Designing a minibinder against a ClpX-type ZB domain

The target is a ClpX-type ZB domain-containing protein from a Planctomycetota bacterium, possibly just one domain of it.

Target sequence: MAMPPYTIQCQACGAKASLKVASHWSDGETRELKTYSIVCDSCLDAALKMAKARHLHCQVLPGESIEPPGVWELGAGKSSGALVRRPDLENASQ

Starting binder, 94 residues: SDEIARLFAELMEMSRGQVSLAAFEPRIEFVRQGRATADELRELADHLEHALEMVDIDKFDSVEKRRLYRRLKRRLKRALREAAAAAERAAAAQ

A model of the two together, with the target as the first chain:
């Protein structure tokens, strides 16, 4: 029996997700993405608005840093560290 | 091995109420049975990474719980990537 398939769904509408909205987080030793949402193209503008609000209210402990939200393009077989950042999408509606 | 299944179960419990990981259970069982290819293990690692990142760790009720969640995520990713490398070596020796 082959491994069962899995598809990443947009958190807002359930369509196939294409984008990750996240911030780079670090504690001085480890660097990772703090993900706010994974969405399709149609839901990006709302997701960015929510991510910017969440970023303002994140708990940032001593020694930690968290960058403003960015947008990364999801790709088949790509981990979070291999995603292509889309700065052109980060200021949509501006 | 059993480490992947144990880490997954712990992360599934910690993510309860925010993100359902139930869809991964058949895939984890496939891995436990030693049936996954290197490519399947890498794909699983990528999909789990994205799913686990959807958990809002700011909702955890302690700094210790947030740190544990990050640590367990990294351990699971490492375990899956190591299993993939081992599967690739075994296939090449054939």
């Amino acid at each position: 029996m082959a491994m069962p398939p899995y598809t990443i769904q947009c958190q807002a509408c359930g369509a196939k997700a294409s984008l990750k909205v996240a911030s780079h987080w670090s504690d001085g030793e480890t660097r990772e993405l703090k993900t706010y949402s994974i969405v399709c193209d149609s839901c990006l503008d709302a997701a960015l608005k929510m991510a910017k609000a969440r970023h303002l209210h994140c708990q940032v402990l001593p020694g930690e840093s968290i960058e403003p939200p960015g947008v990364w393009e999801l790709g088949a077989g790509k981990s979070s560290g291999a995603l292509v950042r889309r700065p052109d999408l980060e200021n949509a509606s501006q | 091995s059993d480490e992947i299944a144990r880490l997954f179960a712990e992360l599934m419990e910690m993510s309860r109420g925010q993100v359902s990981l139930a869809a991964f259970e058949p895939r984890i069982e496939f891995v436990r049975q030693g049936r996954a290819t290197a490519d399947e293990l890498r794909e699983l690692a990528d999909h789990l990474e994205h799913a686990l990142e959807m958990v809002d760790i700011d909702k955890f009720d302690s700094v210790e719980k947030r740190r544990l969640y990050r640590r367990l995520k990294r351990r699971l990713k490492r375990a899956l990537r190591e299993a993939a490398a081992a599967a690739e070596r075994a296939a090449a020796a054939q």

The site runs from the target's N-terminal loop, M1 to I8, across strand residues such as K20 and T35, to the stretch around S80. The binder covers it with helices 2, 3 and 4. All structures and binding effects here are computed, not measured, and may be mistaken.

Each variant is built on the reference, the best design so far. Below, residues belong to the binder unless marked as the target's.

Problem. Which better describes the E40L, E53I, R74Q variant: a stronger binder than the reference, or a weaker one?

Solution. A far weaker one, by prediction. In the reference, E53 in helix 3 forms a salt bridge with target K20 and hydrogen-bonds to target T35 and S80, which isoleucine cannot do. E40 rests against target M3, and R74 grazes target T30. The variant cannot be placed reliably, so the cause is uncertain.

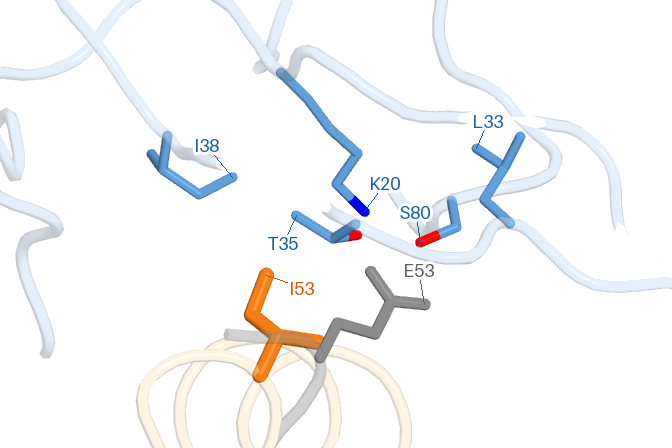
E53I near target K20, T35 and S80, with the old side chain gray, the new one orange and target residues blue. Each close-up shows one of several predicted models, with close polar atoms joined by dashes; only those that persist from model to model count as bonds in the text.

Problem. Does the A23S, P26A, E53D, V63M variant bind more tightly or more loosely than the reference?

Solution. Neither; it is predicted to bind about as well. The shorter D53 keeps the salt bridge to target K20 but loses the hydrogen bonds, while E49 gains one to target S80, perhaps compensating. S23 slips off target Y6, A26 makes no lasting contact, and M63 meets target L61 as valine does. The starting design remains the reference.

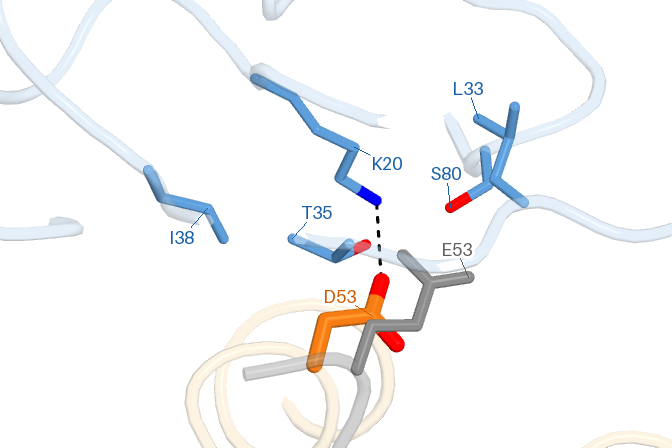
E53D beside target K20, T35 and S80.

Problem. Classify the effect of P26G, R27L, E49K and M54Q on binding as increased, decreased or unchanged.

Solution. Decreased, in the model. L27 in helix 2 loses arginine's hydrogen bond to the target P4 backbone and its contact with target Y6. K49 gives up target S80 and brings a positive charge near target K20, and Q54 leaves target I38. With G26 also loosening helix 2, plausibly, and the binder shifting position, no one swap can be blamed.

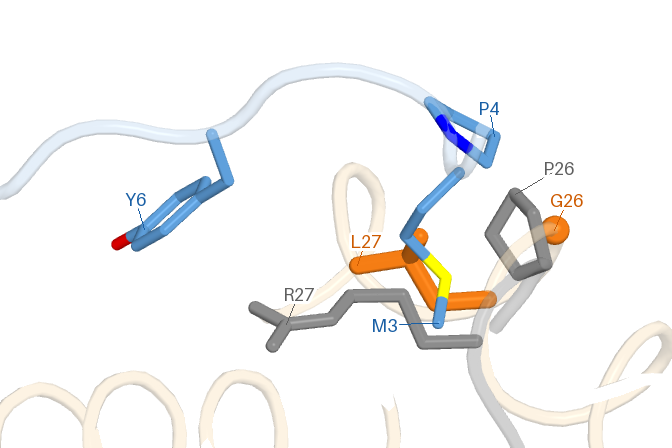
R27L and P26G near target M3, P4 and Y6.

Problem. Any binding penalty from F30Y, Q33R and H47N?

Solution. None; the prediction is a bonus, and this variant becomes the reference. Y30 in helix 2 keeps phenylalanine's contacts with target M1, A2 and M3 and adds a hydrogen bond to the target M1 backbone. That is a plausible source of the gain, though the swaps are not separated. N47 keeps target Y6 but leaves target I8, and position 33 stays clear of the target.

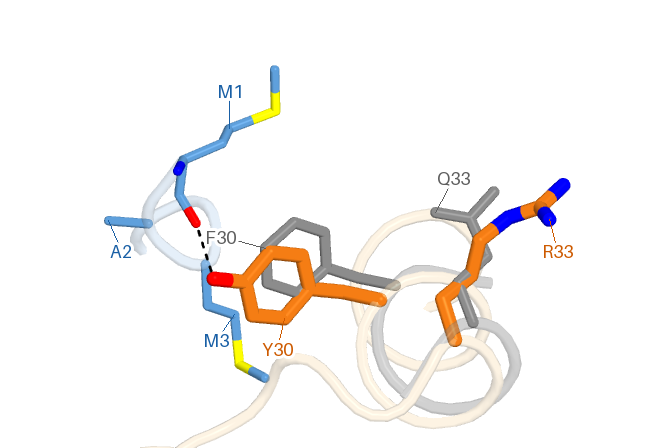
F30Y and Q33R with target M1, A2 and M3.

Problem. Does the R27L, D46E, D56Q, V63W variant weaken or strengthen the association?

Solution. It is predicted to weaken it. L27 cannot hydrogen-bond to the backbone of target P4 and P5, and E46 loses aspartate's bond to the target S79 backbone. Neutral Q56, in the loop after helix 3, forfeits the salt bridge to target R54, while bulky W63 loses target L61. Any of these could contribute.

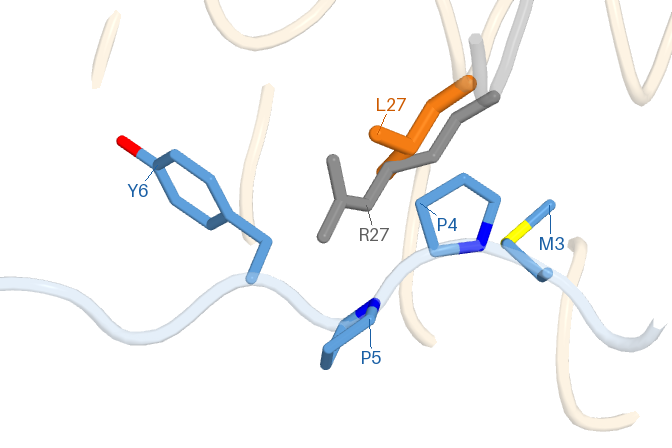
R27L alongside target M3, P4, P5 and Y6.

Problem. Which better describes the R27A variant: a stronger binder or a weaker one?

Solution. A weaker one, as modelled. Alanine still touches target M3 and Y6, but the hydrogen bonds to target P4 and P5 vanish. This lone swap suggests that arginine's long reach and hydrogen-bond donors help hold the target's N-terminal loop, consistent with both R27L variants.

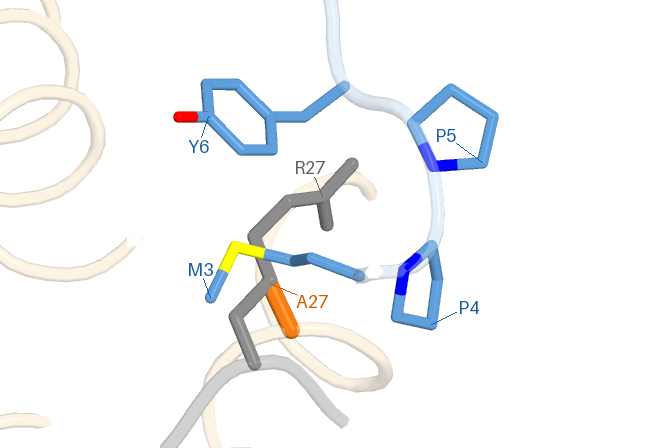
R27A facing target M3, P4, P5 and Y6.

Problem. Does the Y30R, N47F, D58A, R70K variant bind more tightly or more loosely?

Solution. More loosely, the prediction says. R30 loses tyrosine's hold on the target's N-terminus, and A58 trades a salt bridge to target K34 for contact with target W25. F47 stays against target Y6. In helix 4, K70 leaves target W25 and pairs with target D27, but the new contacts evidently do not offset the losses.

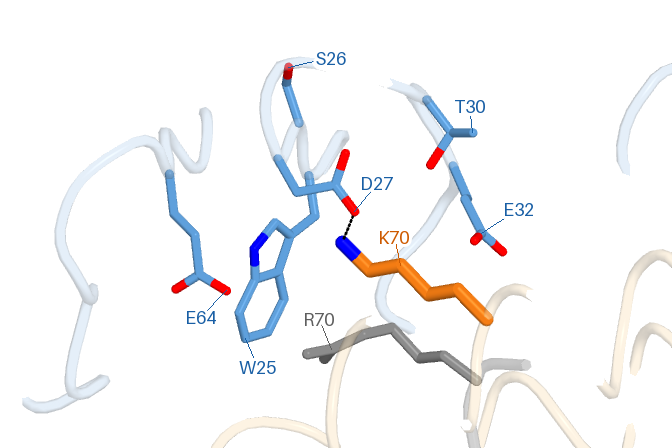
R70K among target W25, D27, T30 and E32.

Problem. Classify the effect of D46N on binding as increased, decreased or unchanged.

Solution. Increased, by computation, and D46N joins the reference. This helix 3 position lies against target K78 and S79. Asparagine adds contact with target G77 and hydrogen-bonds to its backbone instead of that of target S79. The likely advantage is that an amide can donate a hydrogen bond to a backbone carbonyl, which charged aspartate cannot.

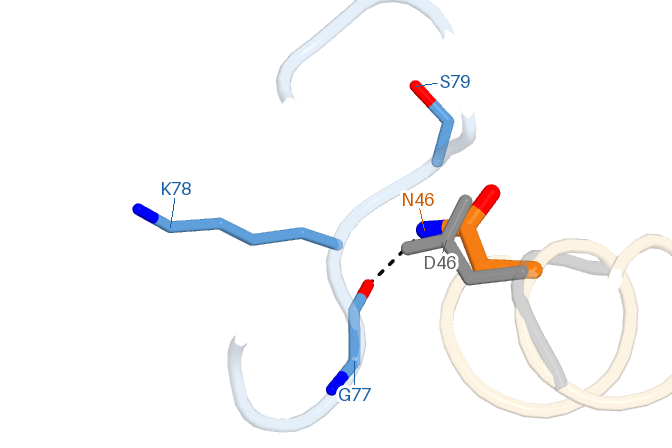
D46N next to target G77, K78 and S79.

Problem. Any binding penalty from Y30R alone?

Solution. Yes, a predicted penalty. Arginine keeps neither the hydrogen bond to target M1 nor the contacts with target A2 and M3. Nearby, R27 loses target P5 and Y6, so the aromatic ring probably helps seat the whole loop against helix 2.

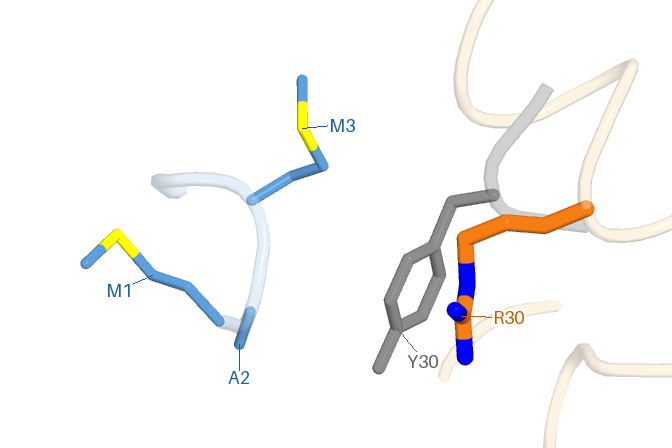
Y30R near target M1, A2 and M3.

Problem. Does the Y30H, E40G, N47D, R74S variant weaken or strengthen the association?

Solution. It weakens it greatly in the model. H30 and G40 both lose the target's N-terminus, including E40's hydrogen bond to the target M3 backbone, and R27's backbone bonds go too. D47 retains target Y6, while S74 loses target T30. Removing neighbouring supports of one loop may explain the size of the drop.

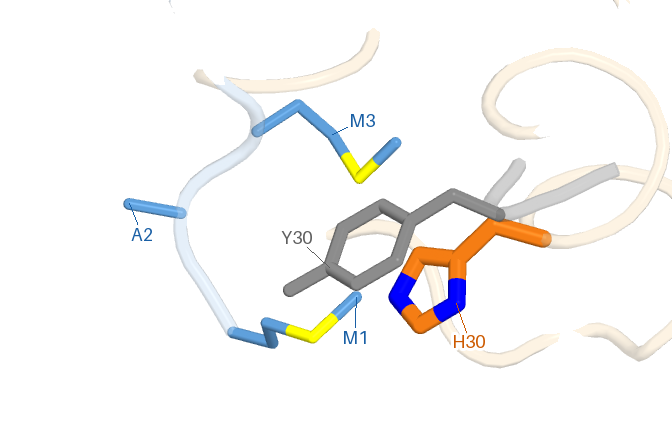
Y30H with target M1, A2 and M3.

Problem. Which better describes the E49Q, H50I, R70K, R74K variant: a stronger binder or a weaker one?

Solution. Much weaker, by prediction. H50 sits centrally in helix 3, touching target I8 and L83 while hydrogen-bonding to target K20 and the target K78 backbone. Isoleucine finds nonpolar neighbours but cannot make those bonds, and Q49 loses the bond to target S80. K70 keeps its neighbours without the salt bridge to target E32, and K74 gains a bond to target T30. The polar losses in helix 3 are the likeliest cause.

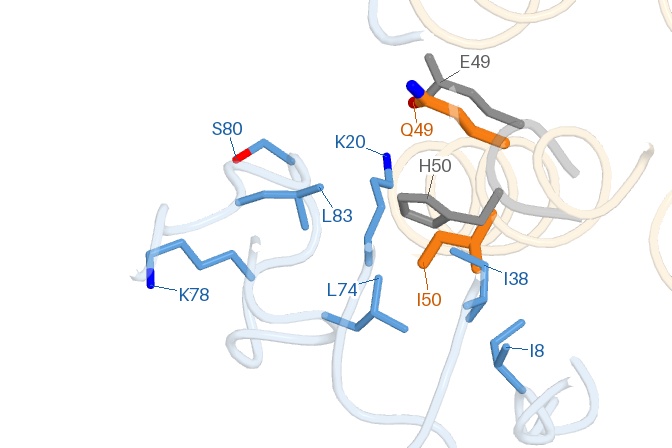
H50I and E49Q amid target I8, K20, K78 and S80.

Problem. Does the A23Y, F24M, Y30G, N46Q variant bind more tightly or more loosely?

Solution. Far more loosely, as computed. A23 and F24 both lean on target Y6, and neither replacement does, while G30 abandons the target's N-terminus. Q46 preserves the bond to target G77 but leaves target K78 and S79. Much of helix 2's hold is gone, which probably dominates.

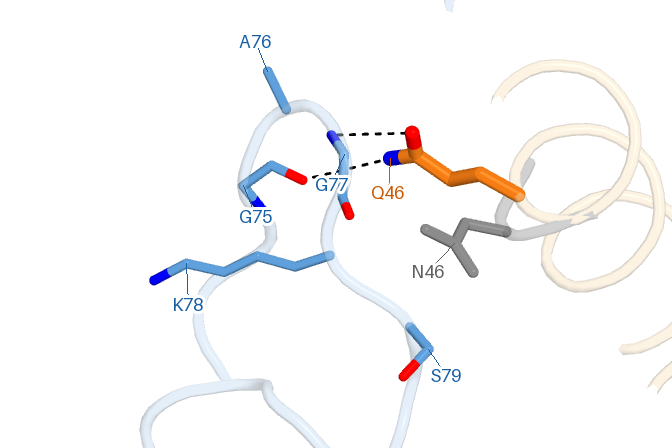
N46Q beside target G77, K78 and S79.

Problem. Classify the effect of N46D, N47Q and V63D on binding as increased, decreased or unchanged.

Solution. Sharply decreased, in the prediction. Returning to aspartate removes the bond to target G77. Q47 gains a bond to the target Y6 backbone, and D63 puts a charge against nonpolar target L61, which may be costly. The contacts do not fully explain so large a drop.

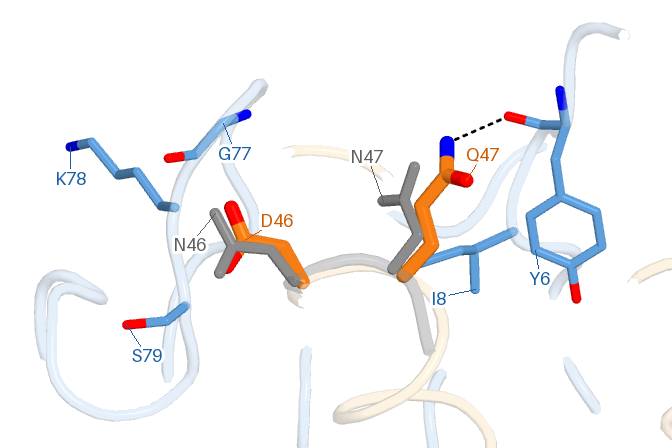
N46D and N47Q with target Y6, G77, K78 and S79.

Problem. Any binding penalty from A23P, A51M, E53Q and I57V?

Solution. None; a bonus is predicted, and all four swaps enter the reference. M51 reaches target I8, which alanine does not. Q53 replaces the salt bridge to target K20 with a hydrogen bond, keeps those to target T35 and S80, and adds a backbone-to-backbone bond with target T35. P23 stays on target Y6, and V57 makes no lasting contact. H50 and M54 also gain neighbours, suggesting a snugger helix 3, though the credit cannot be divided.

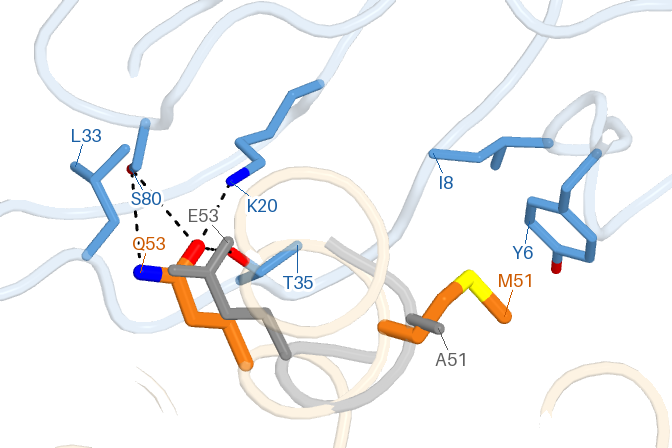
E53Q and A51M near target I8, K20, T35 and S80.

Problem. Does the R66K variant weaken or strengthen the association?

Solution. It is predicted to do neither, so the reference stands. Lysine in helix 4 keeps the salt bridge to target E64 but loses the bond to target Q59 and contact with target L61. Positive charge may be what counts here.

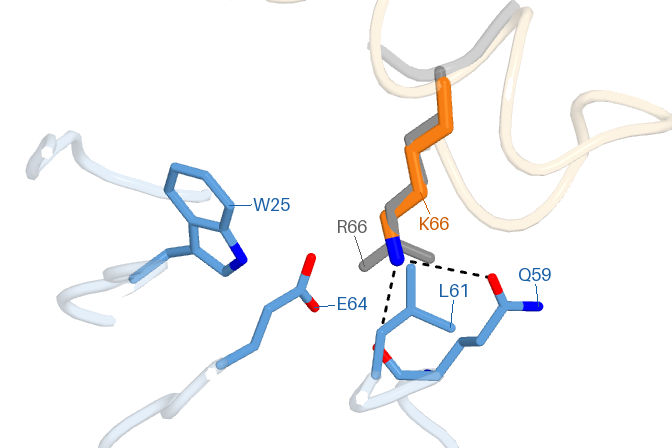
R66K near target Q59, L61 and E64.

Problem. Which better describes the E40W, N46L, H50W, R70V variant: a stronger binder or a weaker one?

Solution. A far weaker one, as modelled. W50 loses histidine's hydrogen bonds, L46 the bond to target G77, and V70 the salt bridge to target E32. W40 bonds to target M1 instead of target M3. The binder shifts and R27's backbone bonds break, suggesting that nonpolar bulk is a poor substitute for these polar contacts.

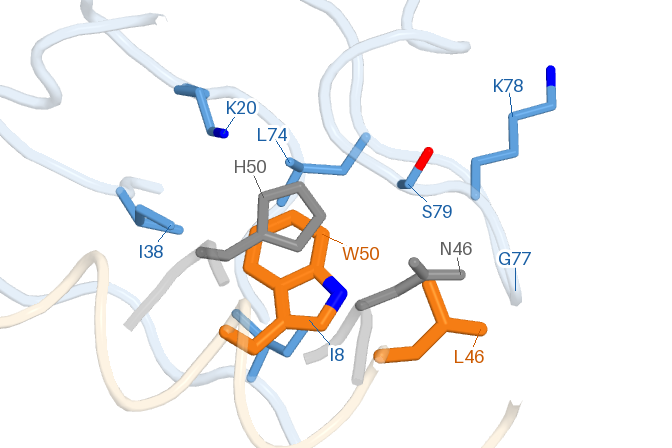
H50W and N46L among target I8, K20, L74, G77 and K78.

Problem. Does the R27M, N46V, R66F, R70K variant bind more tightly or more loosely?

Solution. Much more loosely, by prediction. M27 and V46 still touch the target but make no hydrogen bonds to its backbone. F66 exchanges its polar partners for target W25. K70 trades the salt bridge with target E32 for one with target D27 and bonds to target T30, apparently too little to compensate.

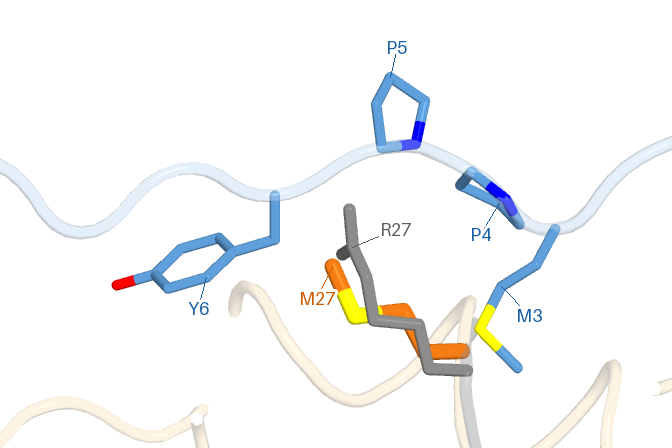
R27M alongside target M3, P4, P5 and Y6.

Problem. Classify the effect of M54V, R66M, R70V and R74I on binding as increased, decreased or unchanged.

Solution. Greatly decreased, in the model. The shorter V54 keeps target Q11 and I38 but loses target T35 and S37. All three new helix 4 residues disengage, removing the salt bridges to target E64 and E32. That acidic surface probably needs long, positive partners.

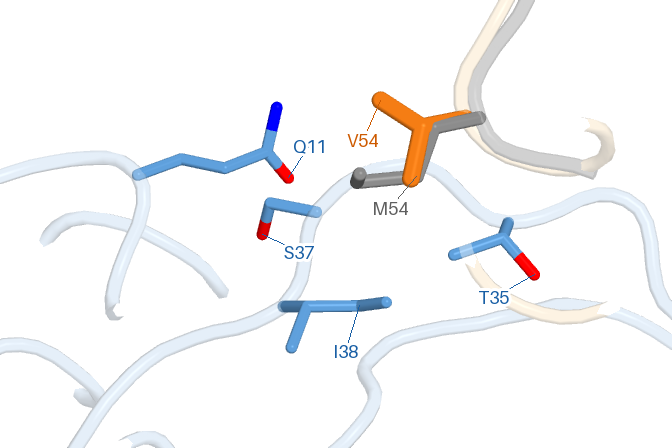
M54V with target Q11, T35, S37 and I38.

Problem. Any binding penalty from R27K, E43L and R66Q?

Solution. Yes, a computed penalty. K27 keeps arginine's neighbours and charge but not its backbone hydrogen bonds, so charge alone seems insufficient there. Q66 bonds to target Q59 but loses the salt bridge to target E64. Position 43 only grazes target G77 either way.

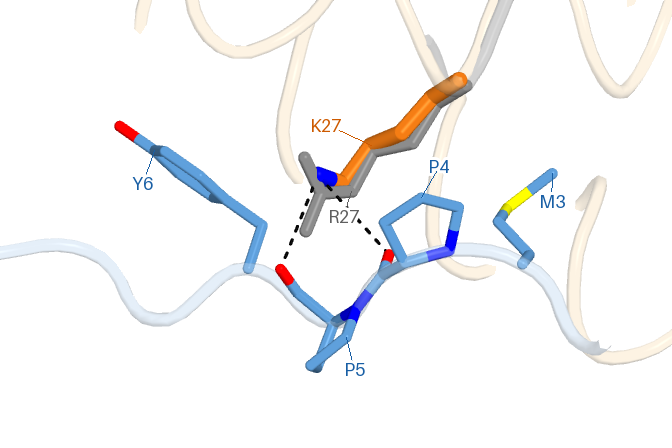
R27K facing target M3, P4, P5 and Y6.

The best design carries A23P, F30Y, Q33R, D46N, H47N, A51M, E53Q and I57V, and is predicted to bind far better than the start, with a confidently modelled interface.

Final sequence: SDEIARLFAELMEMSRGQVSLAPFEPRIEYVRRGRATADELRELANNLEHMLQMVDVDKFDSVEKRRLYRRLKRRLKRALREAAAAAERAAAAQ

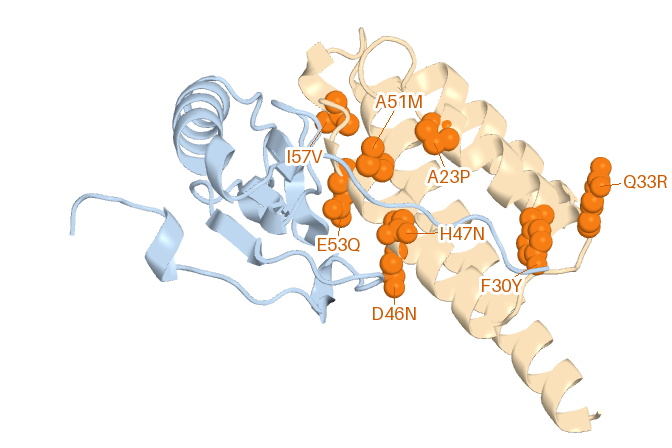
The final complex, target pale blue and binder pale orange, with side chains that differ from the start as orange spheres.

For this target, the predictions favor side chains that both fit against its loops and hydrogen-bond to their backbone. The clearest cases, each tested by a lone swap, are arginine at 27, tyrosine at 30 and asparagine at 46. E40 supports the same N-terminal loop as R27 and Y30, while P23, F24 and N47 surround target Y6.

On evidence from combined swaps, the centre favors polar E49, H50 and Q53 around target K20, T35 and S80, with flexible methionines at 51 and 54 reaching target I8 and I38. Further along, the favored design matches charges: D56 and D58 face target R54 and K34, and R66, R70 and K73 face target E64 and E32, with lysine acceptable at 66.

The predictions argue against removing the aromatic ring at 30, replacing hydrogen-bonding residues at 27, 46, 50 or 53 with nonpolar ones, placing positive charge near target K20, and stripping helix 4 of its positive side chains.